Side-chain edits in an antibody Fv against a Bacillus DNA-binding protein

Our target was a DNA-binding protein from Bacillus, or possibly one domain of it: MMKVLLREDIANRWAVSVERIQELVARDPIFPKPYMILLSEENLYLETDIIAYEMLHVELTRVYIRGRNLRSFL

The starting binder was an antibody Fv, a pair of heavy and light variable domains: VH: QVQLVQSGAEVKKPGASVKVSCKASGYTFTDSAINWMRQAPGQGLEWMGWIVFNAGKTKYADKFQGRVTFTLDTSISTAYMELSRLRSDDTAVYYCARSIENEPYLDYWGQGTLVTVSS VL: DVVMTQSPLSLPVTLGQPASISCRSSQSLVTYYGDSSLHWYLQKPGQSPQLLIYKASNRASGVPDRFSGSGSGTDFTLKISRVEAEDVGVYYCMQGGHRPPTFGQGTKLEIK

Here is the predicted structure of the unmutated complex.
């Protein structure tokens, strides 16, 4: 069974607001495309795509280590 | 051809539970979500939530949170909806319907399952 | 919840004549991408709902071109250019832009 993340799951993972995830999705053309779009615009992402995105953005990798002070990048 | 075939009608007493099945065929099961709706006699449609086949991820409408559970048996391409602590106002036809990858609307519906809760 | 209001609730029509059904939402249904998350379904007598129109104006596969949808934002219309006997049933609009998804009350189309 694939592991999938809603926008709120990503927000929790990176310790940011859902609104900040929505801004990032709109701003960054390389942010992963949704695996599935569900009713009420519920975007669902593959965890593997999120991991690949994190590997490109060292600031996100640091969140797991350094207590979630993400800067203007997000 | 895409088909969603639901289990047959059920009669239940208040306080019981019901489990409705929805068997999918005619498409790639893994790229879809099953949405559940209900329709009380002579009334309109009400969304209950969805389950994603490939991941088992669920979302429940707030009204049903704590009373409804969606599950899957992927070996037989079947989704299930279980509603507990039934009341007479749960009497309705229950529908499953498909949404697919990046198409957030309901394109194919099951035939419906009448659940009657007699008080 | 977003309230979807249909009018009329009962629509008797003479065969071959046009029909029009209105759907109004209590909040805008325009998505970030500019389309409207408003969909139309037909429930024929004794059947489950079937998709007619998605995203306000797109006909689903196999739907005759006598059906058309229009509108944006909060006010939407389904039109049938020439009603046929097979068009009898209850028409529902549904919004998918706000949590939870919600349906209109239905419009019953009958041949008079």

The site centred on target residues Y35 to L44, two strands joined by a loop at L39 and S40, with the target's N-terminal stretch alongside. The heavy chain covered most of the hydrophobic side chains, while the light chain gathered around the loop. All structures and binding outcomes here were estimated by computation, and none was measured. I numbered each chain sequentially, without an antibody scheme. Residues marked heavy or light belong to the binder, and the rest to the target. Each design was built on the best one so far, which I call the parent.

We began with light G96→Q. The glycine shared a backbone-to-backbone hydrogen bond with target S40. The variant's predicted grip was no tighter or looser than before, so the parent stayed. Glutamine kept that bond and added one to the S40 backbone, while heavy N35 settled against target L39. Extra contacts evidently did not guarantee a gain.

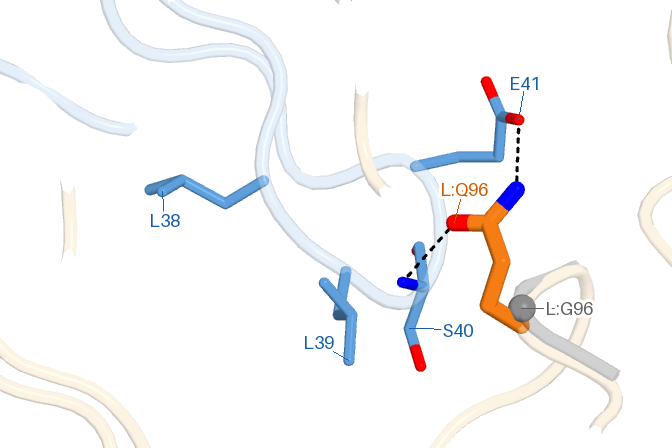
Light G96→Q, with the old side chain in gray, the new in orange, and target L38, L39, S40 and E41 in blue. Here and below, any dashes link polar atoms that lie close in one sampled model; the text goes by what most predictions agree on, which may be fewer bonds.

Light P101→K replaced a proline that rested on target L39. The computed verdict was severe impairment, and the edit was dropped. No reliable pose emerged, so I can only infer that a flexible, charged side chain was a poor substitute for a compact ring beside leucine.

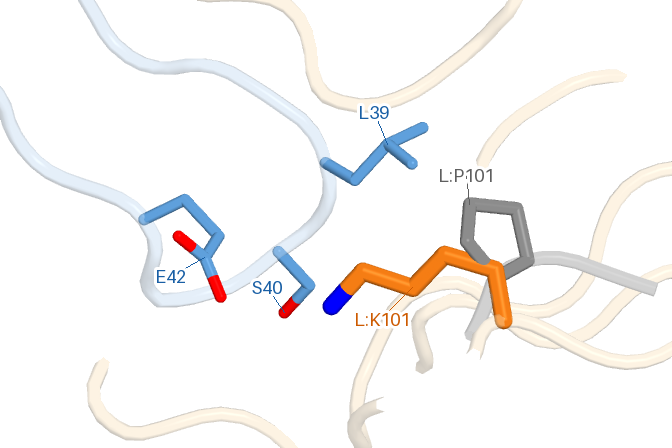
Light P101→K beside target L39, S40 and E42.

Heavy N54→D changed an asparagine that lay against target M2, bonded to its backbone and also hydrogen-bonded to Y35. The calculation gave weaker binding, and the parent stood. The new contacts could not be placed with confidence. Aspartate has nearly the same shape, so its negative charge may have been unwelcome on this fairly nonpolar surface.

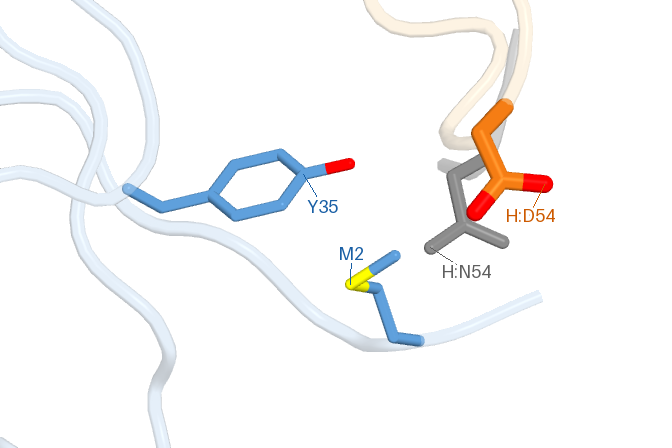
Heavy N54→D with target M2 and Y35.

The next design paired heavy W50→L with light H98→S. The tryptophan covered target L38 and E42, and the histidine's backbone bonded to S40. The modelled interaction lost a great deal of strength against the parent, and neither edit was kept. There was no trustworthy pose. Losing a broad aromatic surface was a plausible cause, but the two edits could not be separated.

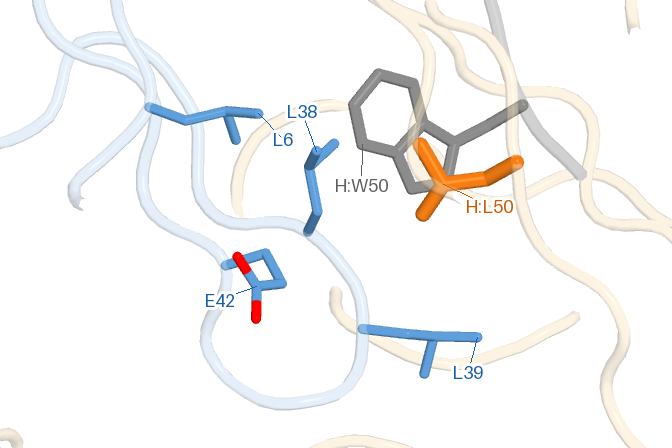
Heavy W50→L among target L6, L38, L39 and E42.

Heavy T30→W enlarged a residue whose backbone hydrogen-bonded to target Y35. The predicted grip was about the same, and threonine stayed. The tryptophan only grazed Y35, so its bulk probably lay mostly outside the interface.

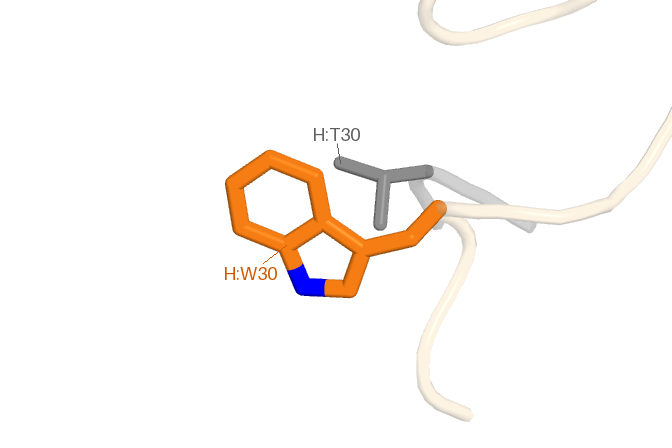
Heavy T30→W, with no target residue near enough to be drawn.

Heavy P104→W exchanged a proline that lay across target I37, L38 and L39. The predicted verdict for binding was impairment, and we kept the proline. The complex was too uncertain for me to read its contacts. A small, rigid ring probably suited this close approach to the strand, whereas tryptophan would both demand more room and free the loop's backbone.

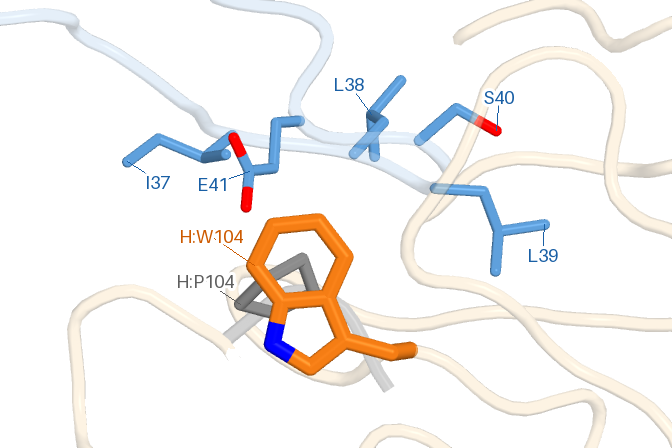
Heavy P104→W beside target I37, L38, L39, S40 and E41.

Heavy V52→F altered a valine nestled among target M36, L38 and L44. Computed binding was much weaker, so valine remained. The model found no convincing arrangement for this complex. Both side chains are hydrophobic, which suggested that the ring was simply too big for the space.

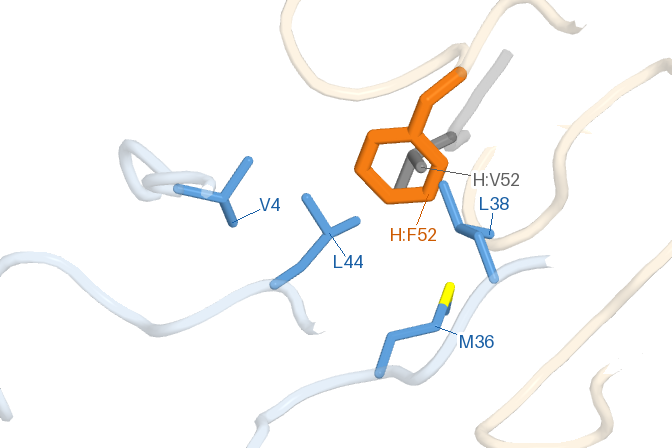
Heavy V52→F among target V4, M36, L38 and L44.

Light Y32→S replaced a tyrosine that leaned on target A26. The modelled interaction gained a great deal of strength, and this design became the parent. Serine hydrogen-bonded to target E41 through both backbone and side chain, and neighbouring light Y33 came to rest on E41 too. A short side chain probably put its hydroxyl where the glutamate could accept a bond, and may have let the loop sit closer.

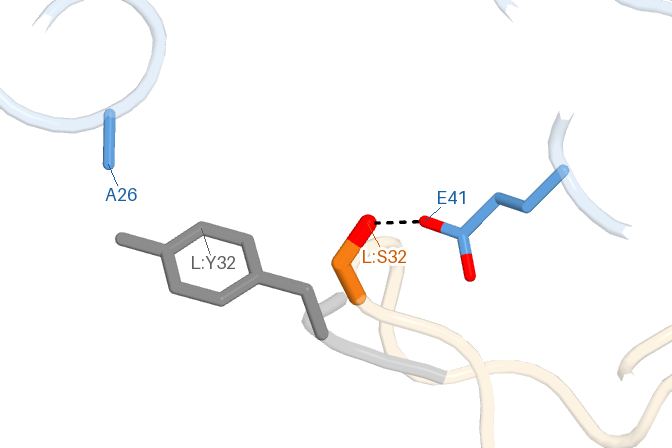
Light Y32→S with target A26 and E41.

With that serine in place, heavy A55→M came together with light G96→N. The alanine touched target V4, and the glycine still made its backbone bond with S40. The predicted grip was far looser than before, and both edits were discarded. No dependable structure was available to explain it. Each edit put a larger residue where a very small one had met the target, so crowding was possible at either position, or at both.

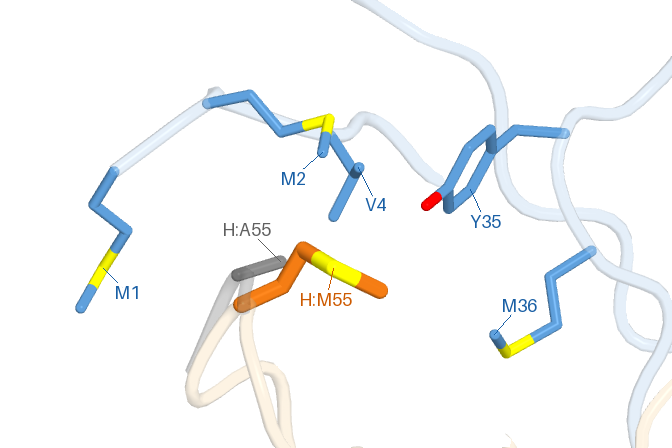
Heavy A55→M near target M1, M2, V4, Y35 and M36.

Light G97→L added a side chain where glycine had only brushed target S40 and E41. The computed verdict was essentially no change, and the parent stayed. Leucine settled against E41, but light Y33 lost both its own contact with E41 and a hydrogen bond to target N43. The gain and the losses may have roughly cancelled.

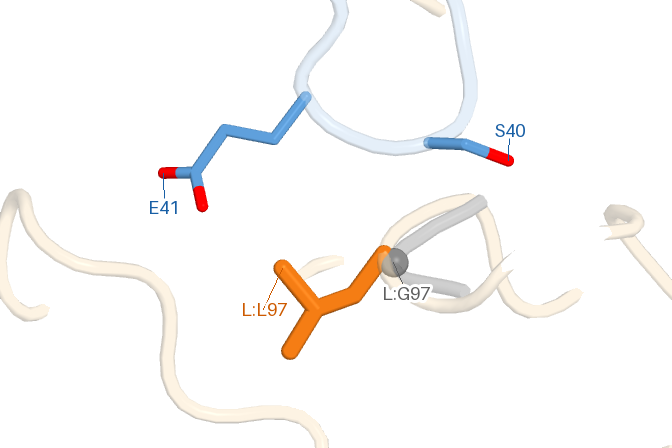
Light G97→L beside target S40 and E41.

Heavy G56→P changed a glycine that scarcely reached target M1. Computed binding was weaker, and glycine was retained. Proline did lie against M1, and light T31 picked up a contact with E41. However, heavy E101 lost a backbone-to-backbone hydrogen bond with target I37, and heavy P104 came away from L39. Proline restricts the backbone far more than glycine does, so it may have shifted the binder at the expense of more central contacts.

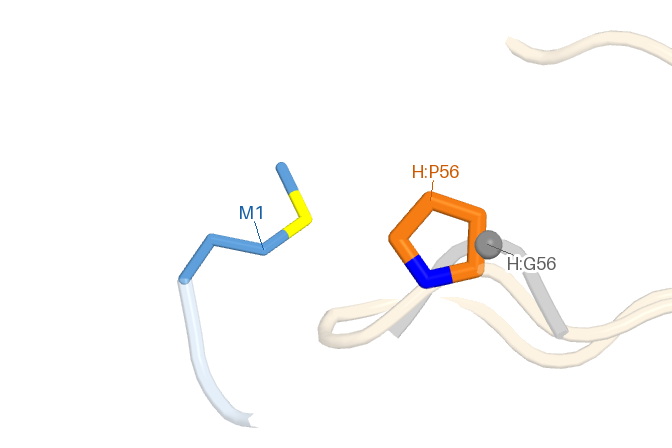
Heavy G56→P next to target M1.

Light H98→Q returned to the histidine whose backbone bonded to target S40. The modelled interaction kept about the strength of the parent, and the edit was not carried forward. Glutamine made the same bond. Because that contact ran through the main chain, the identity of the side chain probably mattered little in this exchange.

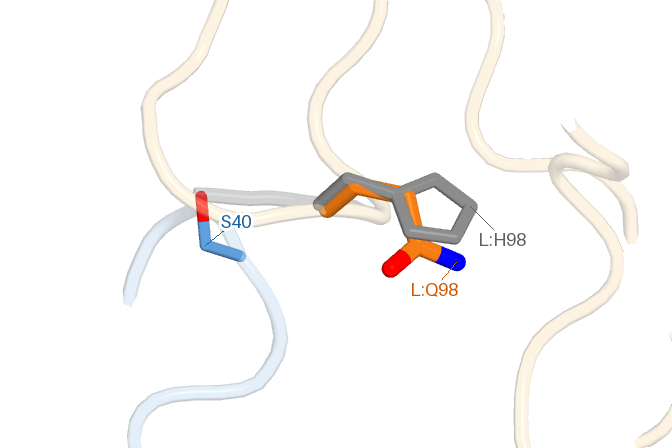
Light H98→Q next to target S40.

Light G96→I put a branched, hydrophobic residue in place of the glycine paired with the backbone of target S40. The predicted grip was looser than before, so the parent stood. Isoleucine preserved the bond and touched target L39, as did heavy N35, but light Y33 slipped off E41. Glutamine had been tolerated here, albeit in the starting design, so size alone was a poor explanation. Branching right next to the backbone may have been harder for this loop to accommodate.

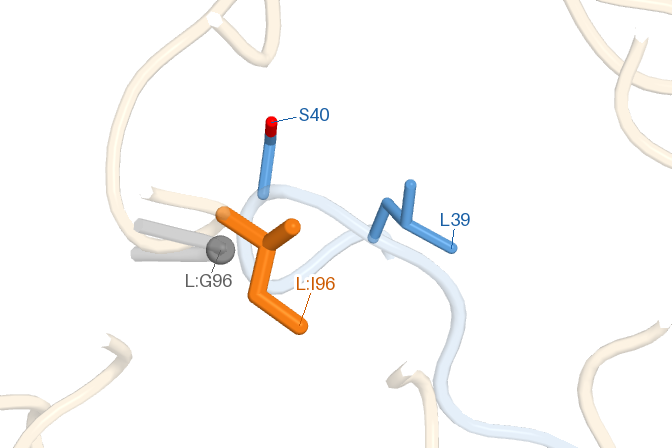
Light G96→I beside target L39 and S40.

Another design combined heavy N54→M with light G97→Q. In the parent, the asparagine lay against target M2 and shared a backbone bond with it, while the glycine made only glancing contact with S40 and E41. The predicted verdict was improvement, and both edits passed into the new parent. Methionine kept the backbone bond with M2, glutamine hydrogen-bonded to E41, and the backbone of light R99 gained a bond to S40. Against that, heavy V52 lost touch with M36, and light Y33 gave up its contacts with E41 and N43. Another polar partner for E41 was an attractive explanation, as was an uncharged, nonpolar neighbour for M2, but neither edit was tried alone, so the credit belonged to the pair.

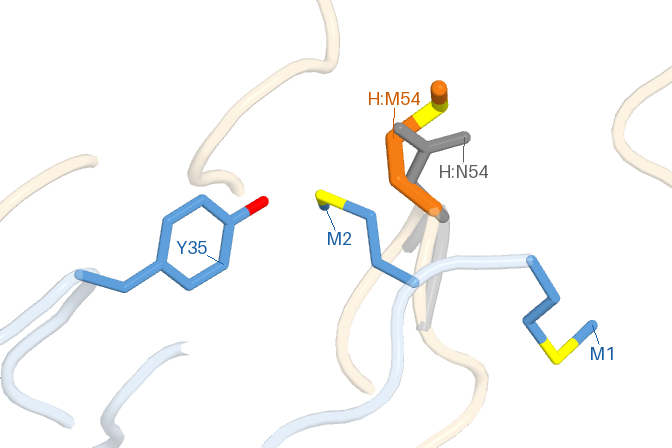
Heavy N54→M with target M1, M2 and Y35.

Heavy D31→R reversed the charge of a residue that rested on target Y35 and bonded to it through its own backbone. Computed binding was tighter, and this design became the parent. Arginine kept both contacts and added a hydrogen bond to the backbone of Y35. Elsewhere, heavy V52 regained M36, while heavy W50 lost its contact with E42 and light R99 its bond to S40. The long side chain probably offered a donor to a backbone carbonyl, which a charged aspartate cannot do. Positive charge may also have suited a site with several acidic residues, although the arginine made no salt bridge.

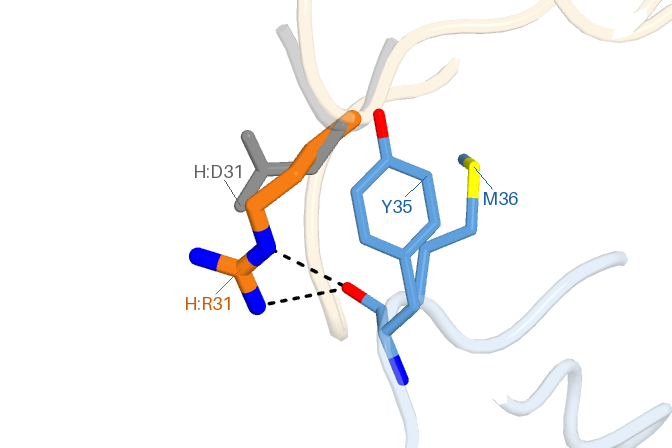
Heavy D31→R beside target Y35 and M36.

Heavy V52→L was then tried with heavy E101→Q. The valine sat among target M36, L38 and L44, and the glutamate paired its backbone with that of I37. The modelled interaction lost much of the parent's strength, and neither edit was kept. Leucine reached M36 and L44 but no longer L38, which heavy A33 now touched. The glutamine and heavy R31 lay against M36, and the backbone bond with I37 passed to heavy N102. Heavy R31 lost its backbone bond to Y35, and heavy M54 came away from M2. This looked like a shift of the heavy chain along the target, perhaps from crowding at heavy position 52, though either edit could have contributed.

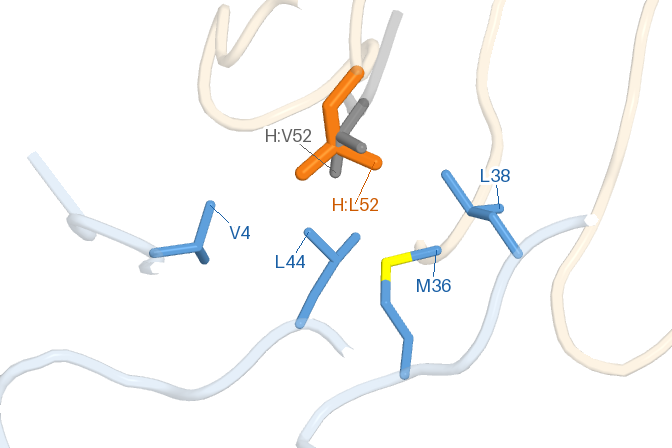
Heavy V52→L among target V4, M36, L38 and L44.

Heavy T30→V and heavy N35→K changed two residues that only skimmed the target, the threonine at Y35 and the asparagine at L39. The predicted grip was far looser, and the parent stayed. Valine made no lasting contact, while lysine pressed against L39. Heavy A33 again met L38, heavy E101 met M36, and heavy N102 bonded to the I37 backbone. Meanwhile heavy V52 lost L38 and L44, and heavy R31 lost its backbone bond to Y35. I suspected the long, charged lysine beside a leucine, since heavy position 30 had earlier tolerated even tryptophan, but this design did not isolate it.

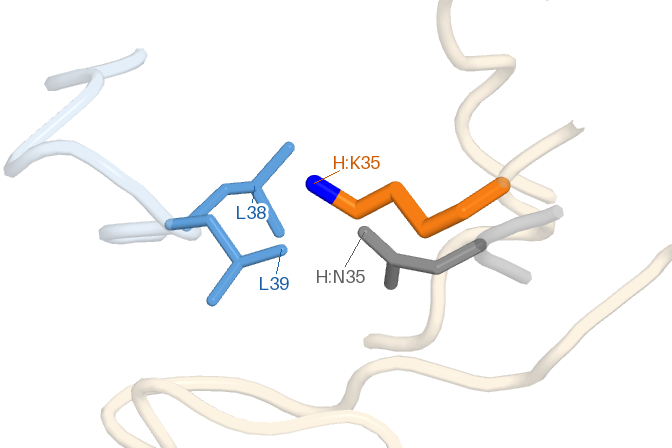
Heavy N35→K beside target L38 and L39.

The best design overall therefore carried light Y32→S, light G97→Q, heavy N54→M and heavy D31→R. Its predicted binding was far better than that of the start, and its interface was modelled with confidence. Its sequence was: VH: QVQLVQSGAEVKKPGASVKVSCKASGYTFTRSAINWMRQAPGQGLEWMGWIVFMAGKTKYADKFQGRVTFTLDTSISTAYMELSRLRSDDTAVYYCARSIENEPYLDYWGQGTLVTVSS VL: DVVMTQSPLSLPVTLGQPASISCRSSQSLVTSYGDSSLHWYLQKPGQSPQLLIYKASNRASGVPDRFSGSGSGTDFTLKISRVEAEDVGVYYCMQGQHRPPTFGQGTKLEIK

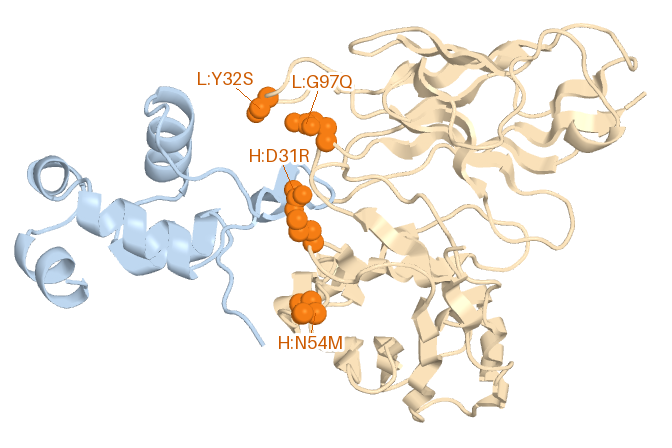
The whole final complex, with the target in pale blue, the binder in pale orange, and the side chains that differ from the start as orange spheres.

So what did this target want from a binder? The predictions favored a closely fitted hydrophobic centre, with heavy W50 over target L6 and L38, a small valine at heavy 52 among M36, L38 and L44, and heavy P104, heavy L106 and light P101 around L39. Backbone hydrogen bonds framed that centre, from heavy M54 to target M2, heavy E101 to I37, and light G96 and light H98 to S40. At the edge, positively charged heavy K57, heavy K59 and light R99 met the acidic group of E8, D9 and E42, though no edit tested those salt bridges.

The predictions also favored well-placed hydrogen-bond donors: a short serine at light 32 for target E41, and a long arginine at heavy 31 for the Y35 backbone. Glutamine at light 97, also facing E41, was favored in company with methionine at heavy 54. They went against aromatic bulk at heavy 52 and 104, lysine at light 101, aspartate at heavy 54, proline at heavy 56 and isoleucine at light 96. Paired edits gave less certain warnings against shrinking heavy W50, enlarging heavy A55 or putting lysine at heavy 35. On the whole, the models favored leaving the snug nonpolar centre intact and offering polar partners around it.